# A helical minibinder against a Macrococcus DUF2140 protein

The site on this DUF2140 family protein from Macrococcus posed a problem of hydrophobic fit. Its strands and flanking helices presented mostly aliphatic and aromatic side chains, which a binder had to cover without crowding them or stranding polar groups away from water. All structures here were modeled, so every effect on binding is a prediction, not a measurement.

Target sequence: MILSEATVSNYLPHDRDTEIYFKSNKILIHSKSKFLNQDVHASFTTTPEVYKDGVLKLKIDKVTIGKLPFSKQKLLGIVSEFGNLPEGVSLNVNQSAFYYNLGIIEHGETKLLLKEINSSDEWVFDIKIKE

Starting binder sequence: SREEREERASKLSRAAAKEAVKEVKKEAEKYKDKLDDEDYIALVAFLSALTIIVISIEYLYEFPLEEIEES

Backbone model:
Amino acid sequence: MILSEATVSNYLPHDRDTEIYFKSNKILIHSKSKFLNQDVHASFTTTPEVYKDGVLKLKIDKVTIGKLPFSKQKLLGIVSEFGNLPEGVSLNVNQSAFYYNLGIIEHGETKLLLKEINSSDEWVFDIKIKE
Amino acid sequence: SREEREERASKLSRAAAKEAVKEVKKEAEKYKDKLDDEDYIALVAFLSALTIIVISIEYLYEFPLEEIEES
């Protein structure tokens, strides 16, 4: 099963405080927060790739708070100490990446394994029947 | 129709993400005293974004499975 970039993008959120875009094999994240009654914008650029069958790797390329770059290492250190990551998510500080195990997602006896994000930015899945 | 299922899934995804982000912010607040303001803002913003991505992908994953089972 193959999902287009447009289909994947339609499922990425349009929350007023957080916007996520899939564009040219990047996931761009813009977040707005209030600090001292002012809006502070955070921006993250990530590269999605398939680490292995059913595991999505999100490499963090860039972090910006306001108009200033923010250290990836500092962010990952803070996140590592926090420790309350979503189920199926793990962190690798040395690789500046998060790993999401999509294999934990099942629907009845059927599951999808993310195999590839190809050169046309299509998400390619294998369909498996669980026994 | 396919378009109706996609729109419904997207709406549910946003609602689920909004609730999950609220819980993540609540948990992150317990760490506020250990962080300066810039670090706290970075933590909250990143965890919110990560939570939204994970939930959106879960709903994206569900939609293809529903389509297969209807065939």

The 71-residue binder had two helices, with the second making most of the contacts. Each variant was built from and compared with the reference, the best design up to that point.

## The middle of the second helix

L43W + T51W + V54Y was predicted to be severely damaging and gave no reliable bound structure. Binder Leu43 had rested on the target's Ile78, Val79 and Phe82, while binder Thr51 and Val54 lay near target Pro86. Three large aromatics may have overfilled this face.

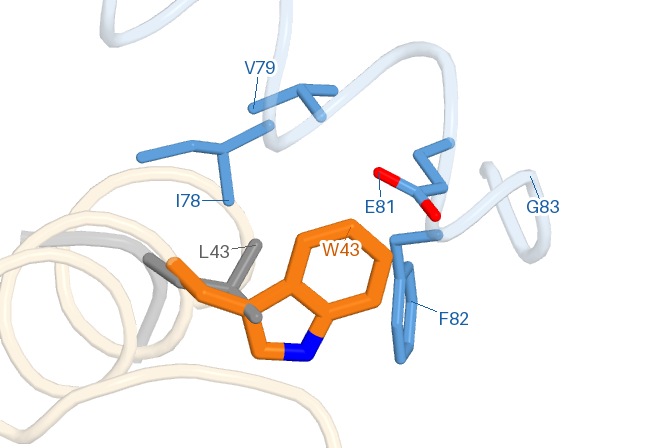
L43W, overlaid on the earlier pose, near target Ile78, Val79 and Phe82 (old side chain gray, new orange, target blue). Dashes in these pictures mark polar contacts in a single prediction; the description keeps to bonds found in a majority of the models.

L50V + I57T + E69F came out far behind in the prediction, also without a dependable pose. Binder Leu50 and Ile57 had covered the target's Pro86, Phe98, Tyr100 and Leu102, whereas Glu69 had no stable partner. Shortening one hydrophobe and making another polar plausibly undermined that packing.

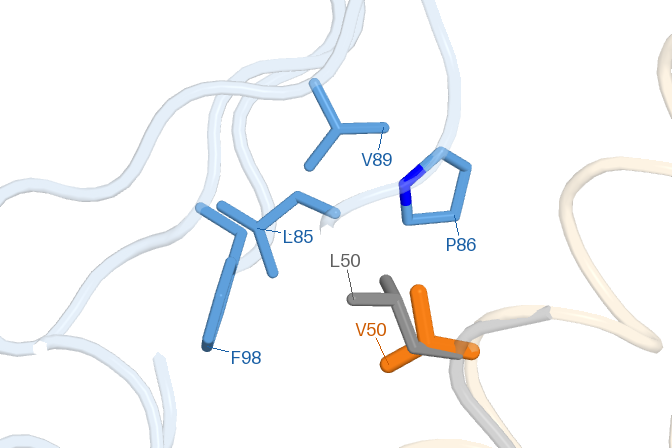
L50V, overlaid on the earlier pose, near target Pro86 and Phe98.

## The C-terminal half of the second helix

E6Q + Y61I was predicted to be beneficial and became the reference. Binder Ile61 gave up the tyrosine's hydrogen bond to the backbone of target Leu112 but lay among the target's Leu102, Ile105, Leu112 and Phe125, a suitable setting for a branched hydrocarbon. Binder Gln6 newly touched target Tyr11, so either replacement could have contributed.

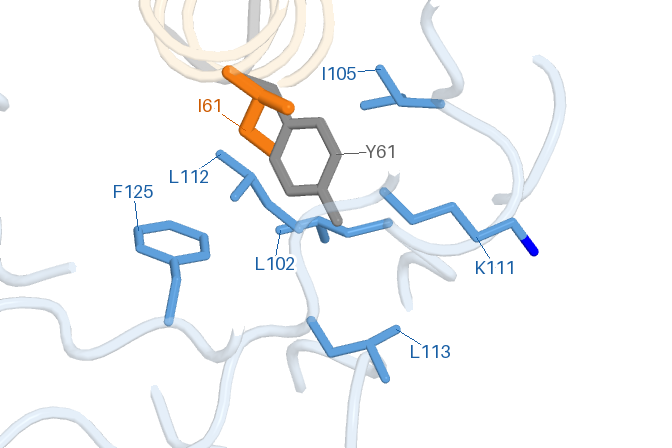
Y61I among target Leu102, Ile105, Leu112 and Phe125.

With A49E + E58Y + L60M the modelled interaction got stronger, and all three were carried forward. Binder Glu49 reached much further across the strands than alanine had, hydrogen bonding to target Ser31. Binder Tyr58 stayed on target Ile105 but lost the glutamate's bond to target Tyr100, and the flexible Met60 exchanged target Tyr11 for Trp123.

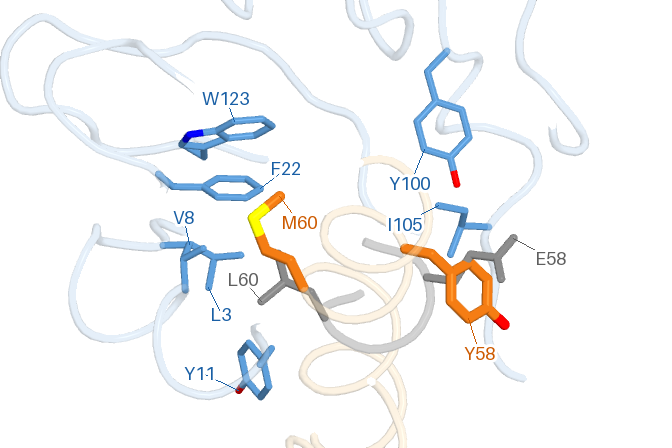
L60M and E58Y with target Val8, Ile105 and Trp123.

I53L + V54L + P64L was predicted to boost binding and gave the next reference. Binder Leu53 traded target Ile29 for Ile20, and Leu54 kept valine's partners, with a backbone hydrogen bond to target Tyr100. Binder Leu64 added target Leu112 to Met1 and Leu3. Removing proline may also have steadied the helix.

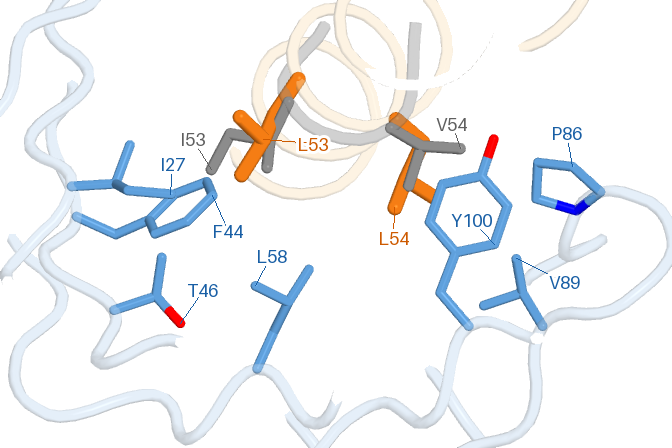
I53L and V54L with target Ile27, Phe44, Pro86 and Tyr100.

## The strand surface and its margins

F46I + I52E + L54A was predicted to be neutral and was not kept. Binder Ile46 retained only the target's Phe44, Leu75 and Phe98 from phenylalanine's broad pocket, and Ala54 lost target Val89. A new hydrogen bond from binder Glu52 to target Thr18 may have compensated.

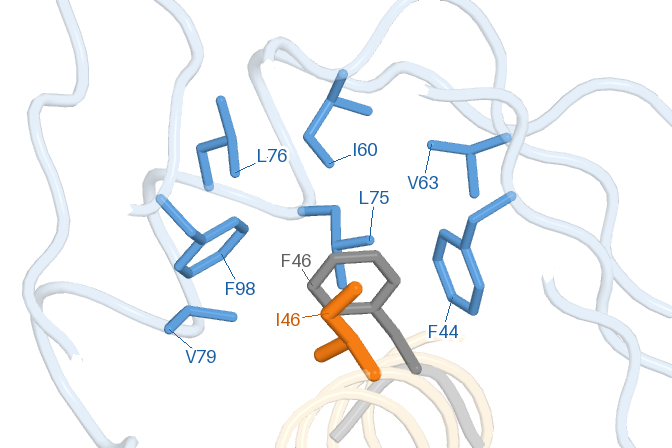
F46I among target Phe44, Leu75 and Phe98.

L54V + Y58M came out level in the prediction. Binder Val54 kept all of leucine's contacts, including the backbone bond, and Met58 replaced tyrosine on target Ile105. Neither position seemed particular about hydrophobic shape.

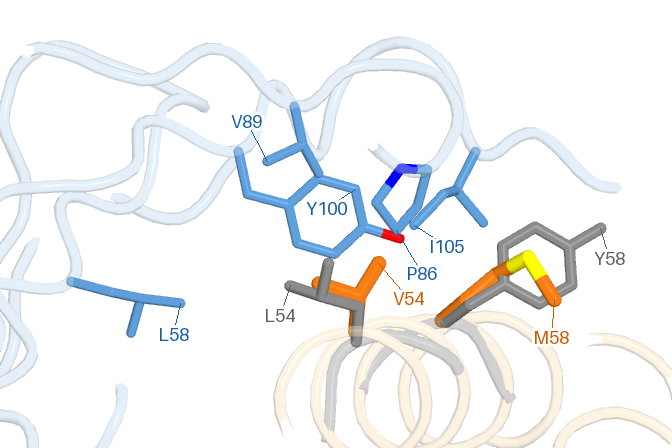
L54V and Y58M with target Pro86, Tyr100 and Ile105.

L50I + S56W + F63I left the modelled interaction essentially unchanged. Binder Ile50 and Ile63 preserved the previous contacts, while Trp56 settled onto the target's Leu12, Pro13 and Ile20, which serine had only grazed. The extra coverage brought no evident net gain.

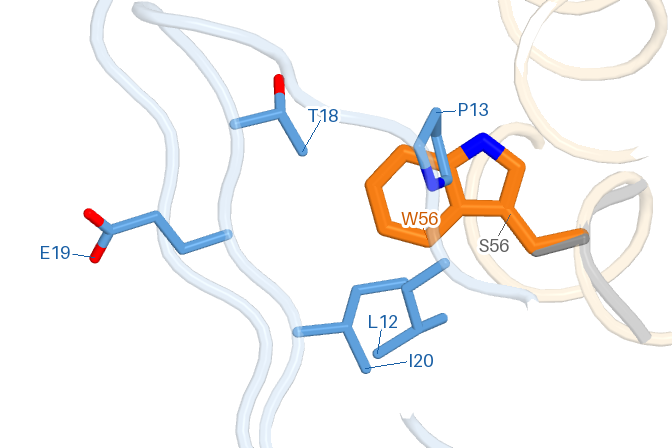
S56W beside target Leu12, Pro13 and Ile20.

Y31W + E49A was predicted to be tolerated, without improving on the reference. Binder Trp31 remained on target Phe82 and added Glu81, while Ala49 lost both bonds to target Ser31 and touched only Phe44. Unless tryptophan offset a loss, the glutamate's bonds were worth little, perhaps because burying a carboxylate is costly.

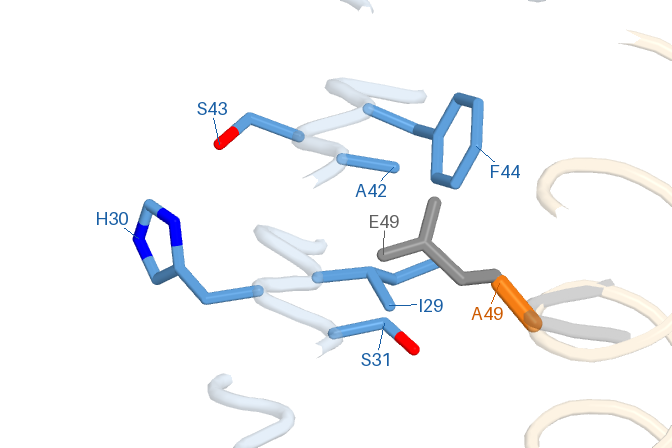
E49A near target Ile29, Ser31 and Phe44.

E38D + Y58A was also predicted to be neutral. Binder Asp38 still met target Leu68, and Ala58 scarcely reached target Ile105, suggesting that the ring at 58 was dispensable.

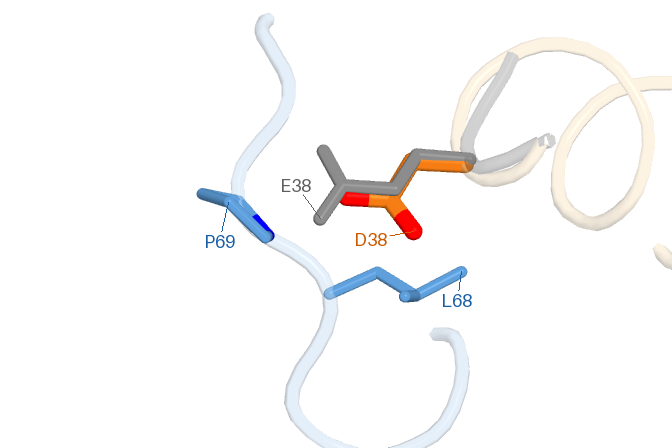
E38D beside target Leu68 and Pro69.

F46D + L47F + E67F was predicted to be strongly deleterious, and no trustworthy complex emerged. Binder Phe46 had been enclosed by the target's Phe44, Ile60, Val63, Leu75, Leu76, Val79 and Phe98, a poor environment for a charge. That was the likeliest cause, although Phe47 may have crowded target Val79; binder position 67 had made no lasting contact.

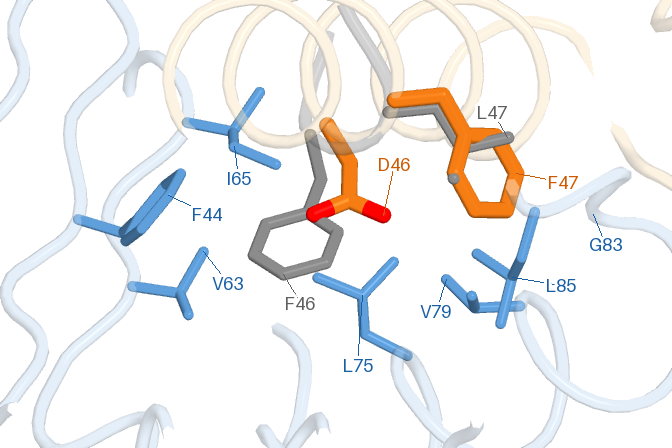
F46D and L47F, overlaid on the earlier pose, near target Phe44, Leu75 and Val79.

## The flanking helices and loops

S10R + L43F came out ahead in the prediction and became the reference. Where serine had made no stable contact, binder Arg10 lay along the target's Tyr11, Leu12 and Pro13 and hydrogen bonded to the Asn10 backbone. Binder Phe43 extended leucine's coverage of target Ile78 and Val79 to Phe82 and Gly83, plausibly because a flat ring suited that helical surface.

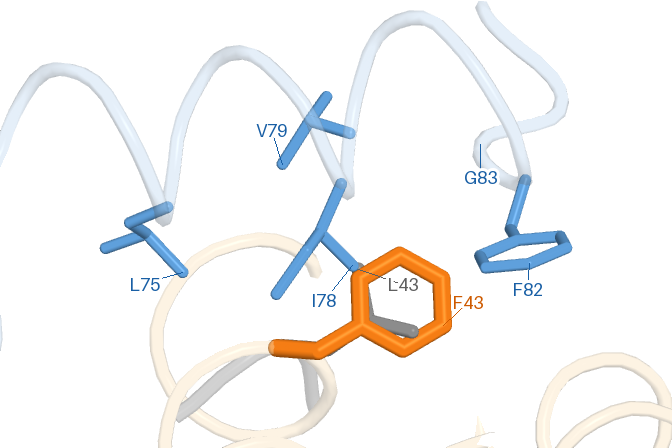
L43F against target Ile78, Val79, Phe82 and Gly83.

L47I + Y58F + I61Y produced no clear change in predicted binding. Binder Ile47 stayed marginal and Phe58 stayed on target Ile105. The restored Tyr61 bonded to the backbone of the target's Leu112 and Leu114, so this pocket apparently accepted either tyrosine or isoleucine.

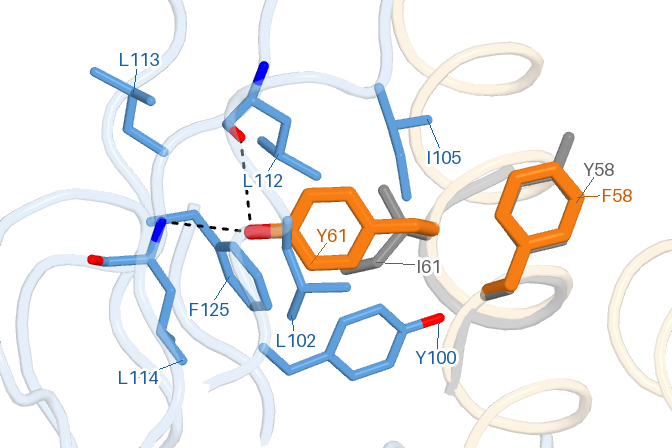
I61Y and Y58F with target Ile105, Leu112, Leu114 and Phe125.

A9L + D37H was predicted to be neutral. Binder Leu9 lost alanine's contact with target Tyr11, while His37 picked up target Leu36, a trade between peripheral contacts.

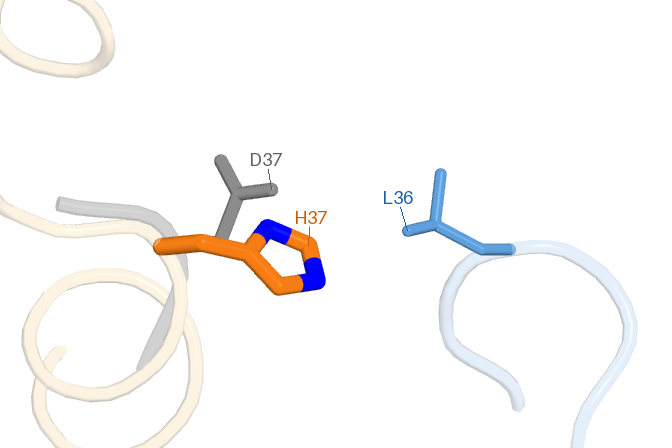
D37H beside target Leu36.

R10L + I41M drew level with the reference in the prediction. Binder Leu10 kept the target's Tyr11 and Pro13 without arginine's hydrogen bond, and Met41 added target Val40 to Phe35 and Leu68. The arginine's bond therefore appeared inessential.

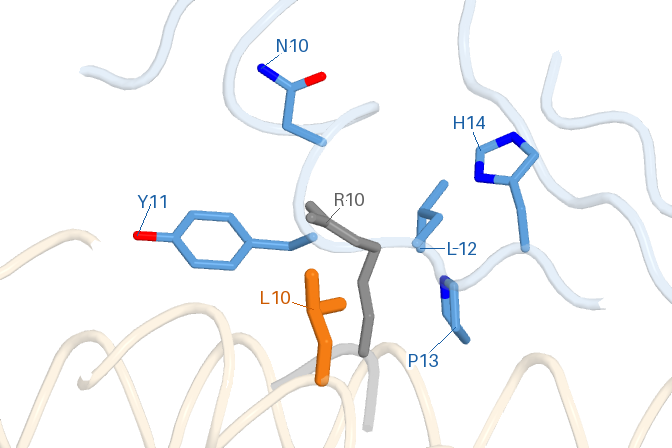
R10L beside target Asn10, Tyr11 and Pro13.

## The central pocket and adjacent strands

E27H + K32T + F46H was predicted to diminish binding sharply. Binder His27 gained target Phe82, and position 32 remained unengaged. Binder His46 lost the target's Leu75, Val79 and Phe98, among others, and bonded to the backbone of target Thr64. A polar ring seemed a poor substitute in this oily pocket.

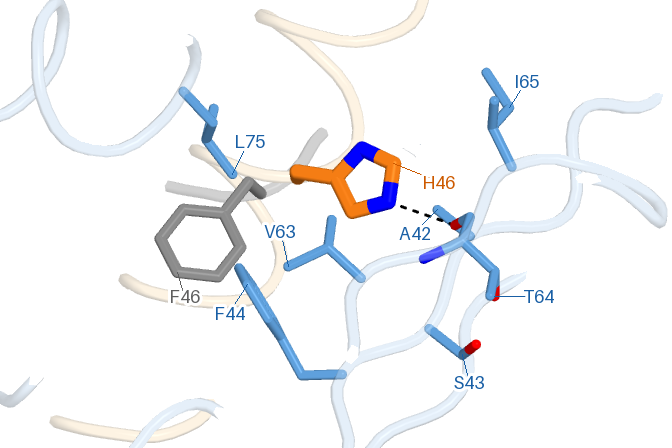
F46H near target Phe44, Val63, Thr64 and Leu75.

D37E + E49L + L54V was predicted to be tolerated but gained nothing. Binder Leu49 covered the same strand residues as glutamate without any hydrogen bonds, again suggesting that these were optional. Binder Val54 matched leucine's contacts, and Glu37 touched target Leu36.

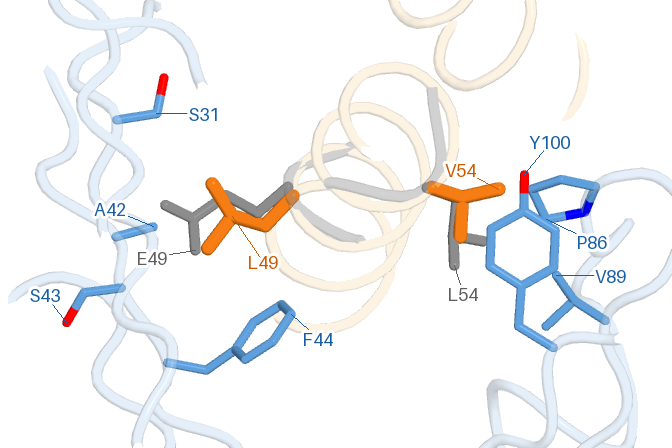
E49L and L54V with target Ser31, Phe44, Pro86 and Tyr100.

With Q6R + D39G + F46L the modelled interaction got weaker. Binder Arg6 lost glutamine's bond to the backbone of target Thr7, Gly39 removed a salt bridge to target Lys74, and Leu46 reached fewer pocket residues. Since isoleucine at 46 had been tolerated in another combination, the lost salt bridge or glycine's weak helix propensity may have mattered as much as the smaller side chain.

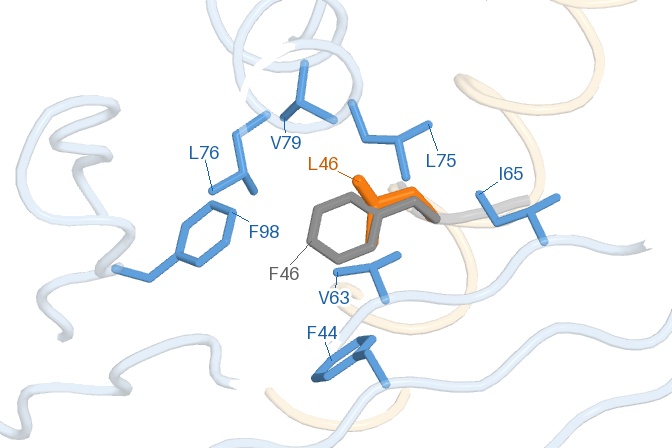
F46L among target Phe44, Leu75 and Val79.

## The complete interface

The best design was the reference established by S10R + L43F, which also carried E6Q + Y61I, A49E + E58Y + L60M and I53L + V54L + P64L. It came out far ahead of the start in the prediction, with a confidently modeled interface.

Final binder sequence: SREERQERARKLSRAAAKEAVKEVKKEAEKYKDKLDDEDYIAFVAFLSELTILLISIYYMIEFLLEEIEES

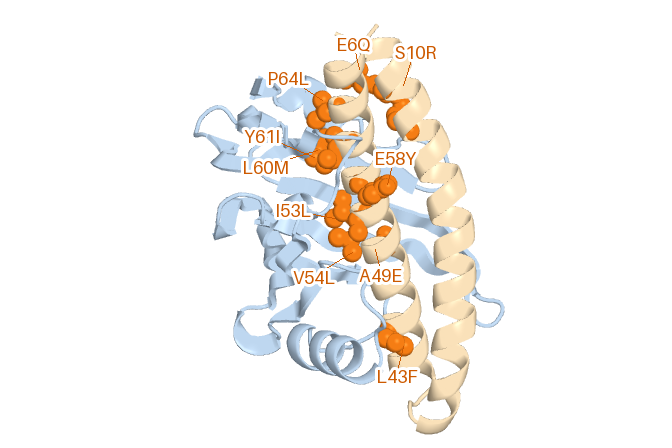
The final complex, with the target pale blue, the binder pale orange and side chains differing from the start as orange spheres.

The predictions favored a continuous hydrophobic face on the binder's second helix, though grouped replacements left individual contributions uncertain. At its center, binder position 46 called for a nonpolar side chain, with phenylalanine filling the pocket most fully, and Phe43 suited the target helix bearing Phe82. Leucine or isoleucine served at binder position 50, leucine at 53, and isoleucine at 57. Toward the end, Met60, Leu64 and isoleucine or tyrosine at 61 covered the target's hydrophobic patch around Leu3, Leu112, Trp123 and Phe125.

At the rim, the predictions supported keeping binder Asp39 opposite target Lys74 and Gln6 near target Thr7, while binder positions 10, 37, 49 and 58 were permissive. They argued against charged or polar residues at 46, several bulky aromatics added together at 43, 51 and 54, and trimming 50 and 57 at once.